# Changing a nanobody's interface with CesD2

The starting design was a 118-residue nanobody that sat against the strands and adjoining loops of CesD2, a protein from Enterobacterales. Every structure and binding effect described here was computed, not measured.

Target sequence: MVDTFNDEVLNHYLEQKGYTIQKEFLCGSAFFIGWRIETSFFSLAYRLDEQELILCSFEARNQTGLNGPVLSLTRLLEELYHHFSGIKKISAMKSKIGSDSERQKREELFNYFIRKGAVQQETEDGIWFVMNVNS

Starting nanobody: EVQLVESGGGLVQPGGSLTLSCAASGFSIRRRILAWYRQAPGKKRELVAAIDNKLNTHYMDSVKGRFTISRDNAKNSVYLQMNSLRAEDTAVYYCARISVALKLPDSWGQGTLVTVSS

Computed backbone of the complex, before any changes:
């Protein structure tokens, strides 16, 4: 069995699809803390922990038309887990930070997770949504 | 309530060793990046060491080879093993949780004092 699913494979696929991938570093250091995708619809920070894709931040961009930032992200996520059987979980933390518009977009994303059967994992600092995929 | 509680500080002679512990409550450290910072009197708080969820680590130059950060997700705790301590390591040591979104700490402990003195 070939054990090849990792950040490099995931990011190569994303780059082939036309996404721009950037490294994120802890301020004032060279310590890598995650990846960032920038698109015209959203900015997404993420980390991959073996079979779990951890969504660290989601920032919607100003867009017009029928398809918004949440739909753009959820289509990408579905494409990823349909393409990579190595993705078994997608997780995100509910954040209360940001403008009313940004909080609303996060609620739309979490409603998508709920419709897909996400399991809530409650902590005192917030709620984690965990969507099991490819099971 | 999110809390980070440091312990293990104290008075130690140069060349000595200490183990700092940080117990997290109110959140799971499993998906998070954790760090130790320190602040000496009259100085700014500085990054000492950091560890991500995949056990990748980072150290400031002056502690590299002497300090080791580790984590135990089952105990929801982070540790800093400090060896070959020097007077310049005297500081209040803070455990911190890192926000990837902010690229900065978003939660701090109260700190634990380490004094390295003859």

Numbering runs sequentially along each chain, not by an antibody scheme. Target residues are always marked as such; all others belong to the nanobody.

All three binding loops (CDRs) took part. In CDR1, Arg31 formed a salt bridge with target Glu52 and lay against target Ile54 and Trp128. CDR2 covered target Phe31. In CDR3, Arg97 paired with target Asp125 and Lys103 with target Glu24, while Ile98, Val100 and Leu104 made nonpolar contacts. This design was the first template, and each candidate was built from, and compared with, the best design so far.

## Candidate 1: His58Met and Lys103Leu

His58Met with Lys103Leu gave a poorer predicted binder. Met58 still rested on target Phe31. Leu103 touched target Ile33 and Cys56 but lacked the lysine's salt bridge to target Glu24 and backbone hydrogen bond to target Cys27. The pose also shifted, and neither change could be blamed alone.

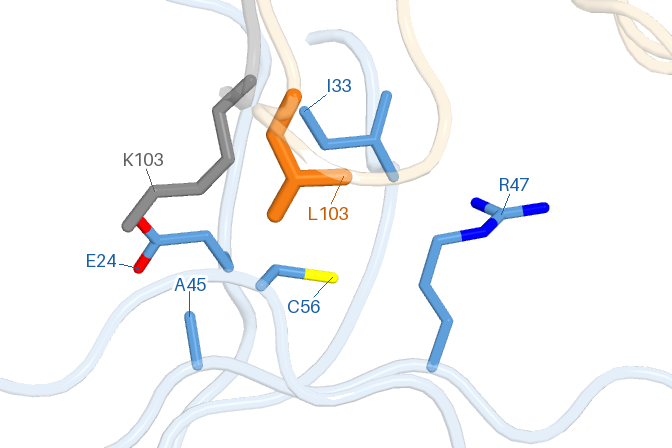
Lys103Leu, with the old binder overlaid on the new pose, showing the old side chain in gray, the new in orange and target residues, including Glu24, Ile33 and Cys56, in blue. These views use one predicted model apiece and draw its polar contacts as dashes; some don't hold up in repeat predictions, and the text doesn't count them.

## Candidate 2: Lys103Trp

Lys103Trp made a far poorer predicted binder. Tryptophan kept the backbone bond and spread over target Glu24, Ile33, Gly34, Ala45 and Cys56, but offered the glutamate no opposite charge. Broader packing apparently could not replace the salt bridge.

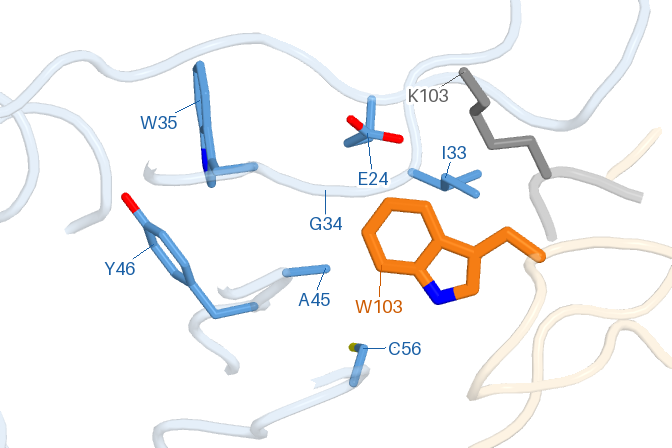
Lys103Trp beside target Glu24, Ile33, Gly34 and Cys56.

## Candidate 3: His58Leu and Leu104Met

With His58Leu and Leu104Met, predicted binding was about the same, so the template stayed. Leu58 covered target Ala30 as well as Phe31, whereas Met104 gave up leucine's contact with target Cys27. The bridge from Arg97 to target Asp125 also disappeared. Gains and losses may have balanced.

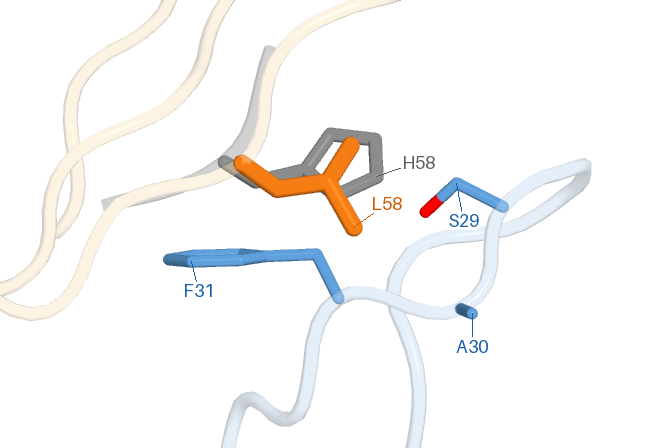
His58Leu beside target Ser29, Ala30 and Phe31.

## Candidate 4: Arg97Glu and Val100Ile

Combining Arg97Glu and Val100Ile produced a poorer predicted binder. Ile100 kept valine's contacts with target Ile33 and Cys56 and added target Arg47. Glu97 found no stable partner, and target Asp125 lost its bridges to both Arg97 and Arg32. The charge reversal seemed the likelier cause, though it was not tested alone.

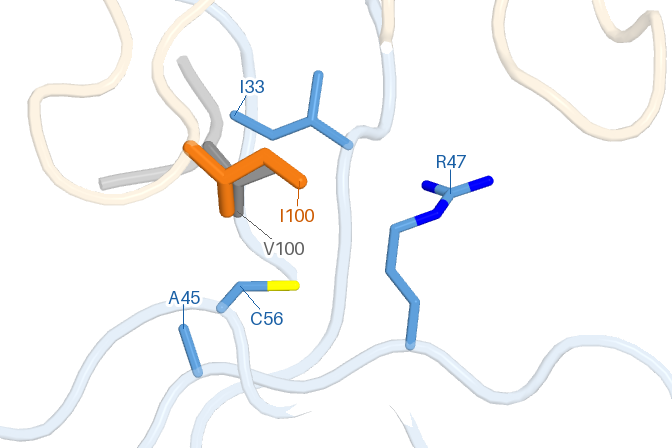
Val100Ile among target Ile33, Ala45, Arg47 and Cys56.

## Candidate 5: Phe27Asn and Asp52Arg

Phe27Asn and Asp52Arg yielded a better predicted binder, which became the template. In CDR1, position 27 moved its contact from target Asp125 to Thr123. In CDR2, Asp52 had only grazed target Phe31, but the longer arginine lay against target Phe32 and Ile33 and hydrogen-bonded to the backbone of target Phe32.

Meanwhile, Asn53 lost hydrogen bonds to target Arg47 and Asp49, and Lys54 its bridge to target Asp7. Arginine's reach plausibly outweighed these losses, but the two changes were never separated.

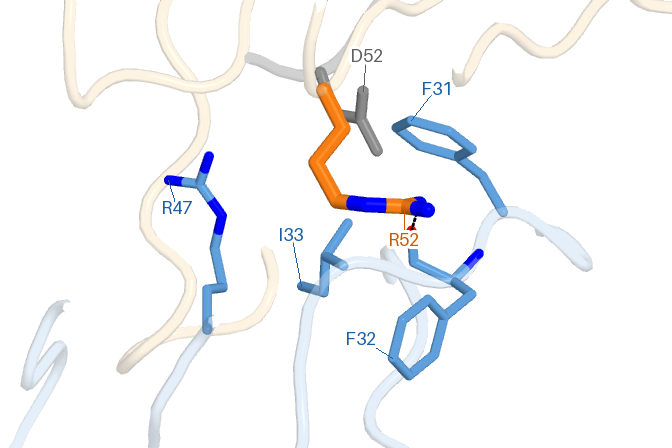
Asp52Arg beside target Phe31, Phe32, Ile33 and Arg47.

## Candidate 6: Arg97Tyr and Lys103Tyr

The candidate carrying Arg97Tyr and Lys103Tyr was a far poorer predicted binder. Neutral rings replaced the charges that had paired with target Asp125 and Glu24. No reliable pose emerged, so the tyrosines' contacts could not be read.

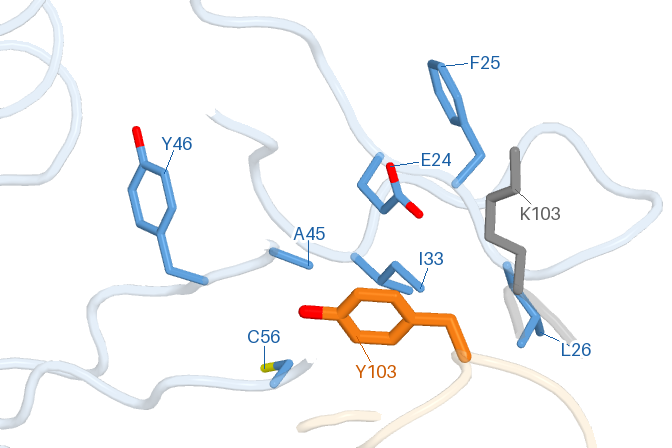
Lys103Tyr with target Glu24, Leu26, Ile33 and Cys56.

## Candidate 7: Arg31Asp

Arg31Asp left the nanobody a far poorer predicted binder. Arginine had bridged to target Glu52, hydrogen-bonded to target Gln121 and lain along target Ile54 and Trp128. The new complex could not be modelled with confidence, but a short, acidic side chain would be expected to lose that reach and repel the glutamate.

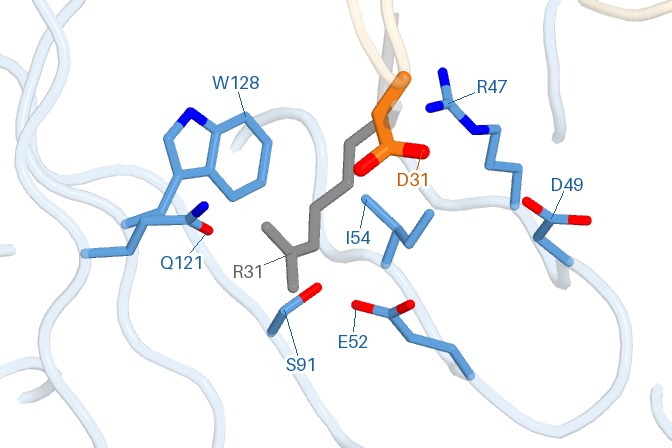
Arg31Asp with target Glu52, Ile54, Gln121 and Trp128.

## Candidate 8: Gly26Thr

Gly26Thr left predicted binding essentially unchanged and was not kept. Glycine and threonine alike only brushed target Glu124, suggesting that this CDR1 position contributed little in the template.

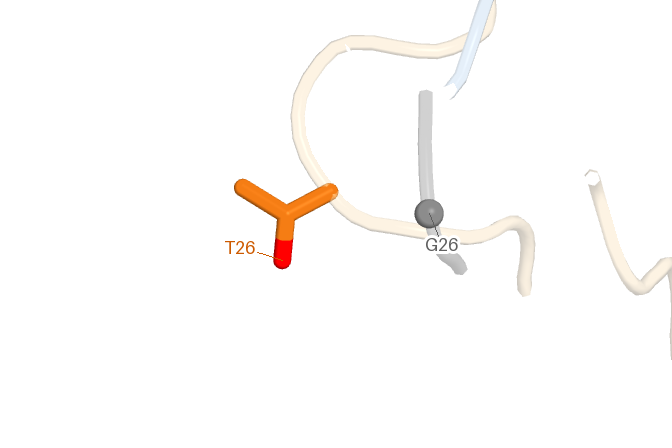
Gly26Thr, with the old binder overlaid on the new pose and no target residue near enough to draw.

## Candidate 9: Ile98Asn and Ala101Asp

Together, Ile98Asn and Ala101Asp made a poorer predicted binder. Isoleucine had nestled against target Leu26 and Ile33, which the polar asparagine hardly reached. Asp101, like alanine, made only glancing contacts. Lys103 also lost its salt bridge, and Arg52 its bond to target Phe32, so the cost may have extended beyond the changed residues.

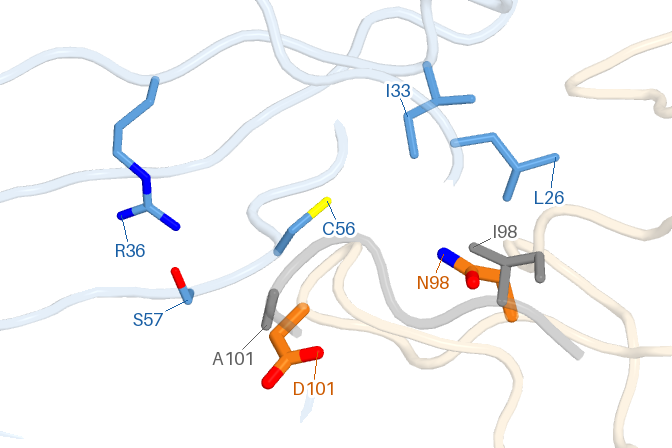
Ile98Asn and Ala101Asp near target Leu26, Ile33, Cys56 and Ser57.

## Candidate 10: His58Asp

His58Asp gave a better predicted binder and was carried into the template. Histidine had touched target Ala30 and Phe31; aspartate kept only the latter. Framework Leu47 gained contact with the same ring and Arg52 gained a backbone hydrogen bond to target Arg47, while Arg30 lost its bridge to target Glu52. Aspartate's own contacts did not explain the improvement, which may have come through its neighbours.

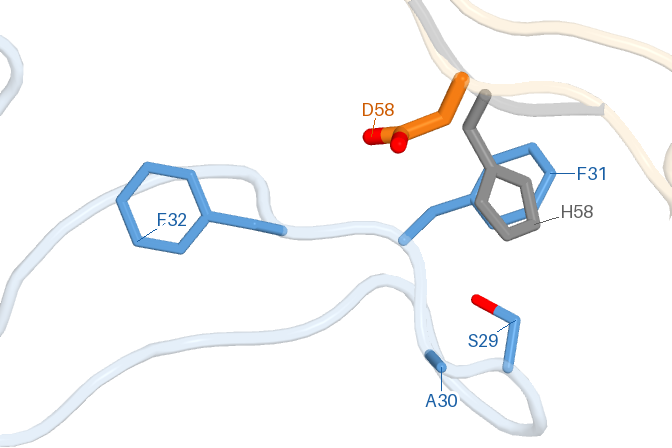
His58Asp beside target Ala30, Phe31 and Phe32.

## Candidate 11: Lys103Tyr and Leu104Gly

Lys103Tyr paired with Leu104Gly resulted in a poorer predicted binder. Position 103 lost its bridge to target Glu24, its backbone bond to target Cys27 and its packing against target Ile33. Glycine, having no side chain, gave up leucine's hold on target Cys27. This stretch of CDR3 appeared to have loosened.

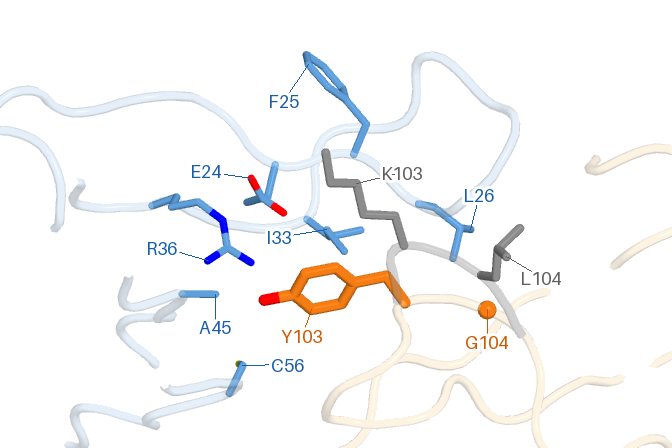
Lys103Tyr and Leu104Gly near target Glu24, Leu26, Ile33 and Arg36.

## Candidate 12: Leu104Val

Leu104Val was a comparable predicted binder, and the template kept leucine. The shorter valine merely skimmed target Leu26 and Cys27, implying that close packing here mattered little.

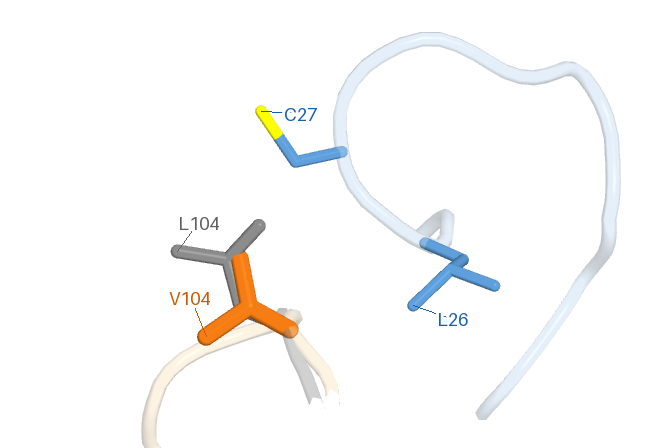
Leu104Val beside target Leu26 and Cys27.

## Candidate 13: Arg31Met

After Arg31Met, the nanobody was a far poorer predicted binder. Methionine preserved the packing against target Ile54 and Trp128 and the backbone bond to target Arg47, but lost the links to target Glu52 and Gln121. Arg30 regained its bridge to target Glu52 without rescuing the design. Taken with Arg31Asp, this pointed to arginine's charged, hydrogen-bonding tip as the critical feature.

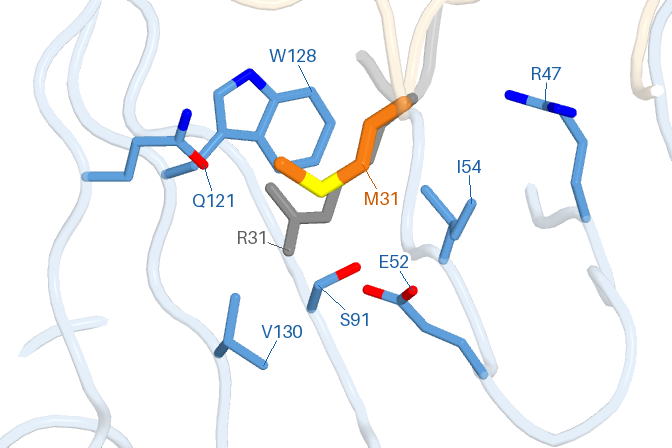
Arg31Met among target Glu52, Ile54, Gln121 and Trp128.

## Candidate 14: Arg97His and Lys103Met

Arg97His plus Lys103Met produced a far poorer predicted binder, with no trustworthy pose. Histidine is mostly uncharged at neutral pH and methionine is nonpolar, so target Asp125 and Glu24 presumably lost their CDR3 partners, as in candidate 6.

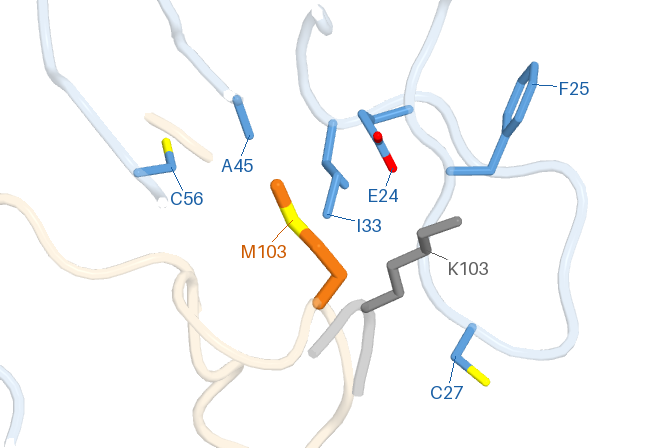
Lys103Met with target Glu24, Cys27, Ile33 and Cys56.

## Candidate 15: Lys103Met

On its own, Lys103Met gave a poorer predicted binder. Methionine retained the backbone bond to target Cys27 and the contact with target Ile33, leaving the missing bridge to target Glu24 as the likeliest cause, although Arg31 also lost its bond to target Gln121. The steeper fall in candidate 14 suggested that Arg97His had added a cost.

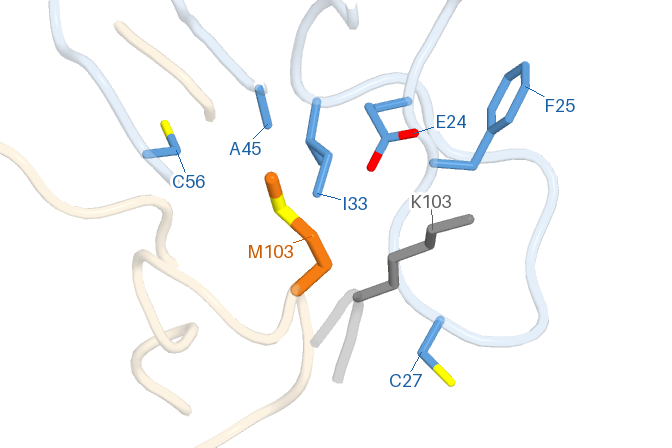
Lys103Met beside target Glu24, Phe25, Cys27 and Ile33.

## The final design: Phe27Asn, Asp52Arg and His58Asp

Candidate 10 was the best overall, a far better predicted binder than the starting design, with a confidently modelled interface.

Final nanobody: EVQLVESGGGLVQPGGSLTLSCAASGNSIRRRILAWYRQAPGKKRELVAAIRNKLNTDYMDSVKGRFTISRDNAKNSVYLQMNSLRAEDTAVYYCARISVALKLPDSWGQGTLVTVSS

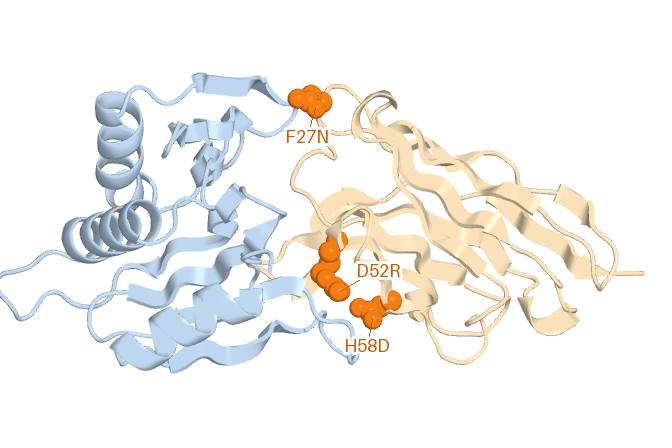
The final complex, with the target pale blue, the nanobody pale orange and the side chains that differ from the start as orange spheres.

## What CesD2 wants from a binder

The predictions favored long, positive side chains facing the target's acidic residues: Arg31 at target Glu52, Lys103 at target Glu24 and, on less direct evidence, Arg97 and Arg32 at target Asp125. Nonpolar Ile98 and Val100 covered target Leu26, Ile33 and Cys56. Near target Phe31 and Phe32, the favored pair was Asp58 and Arg52, the latter introduced together with Asn27.

Positions 26 and 104 tolerated the modest single changes tried. The predictions argued against making positions 98 and 101 polar together and, most consistently, against giving up the positive charge at 31 or 103, even for a side chain that preserved or extended the nonpolar packing.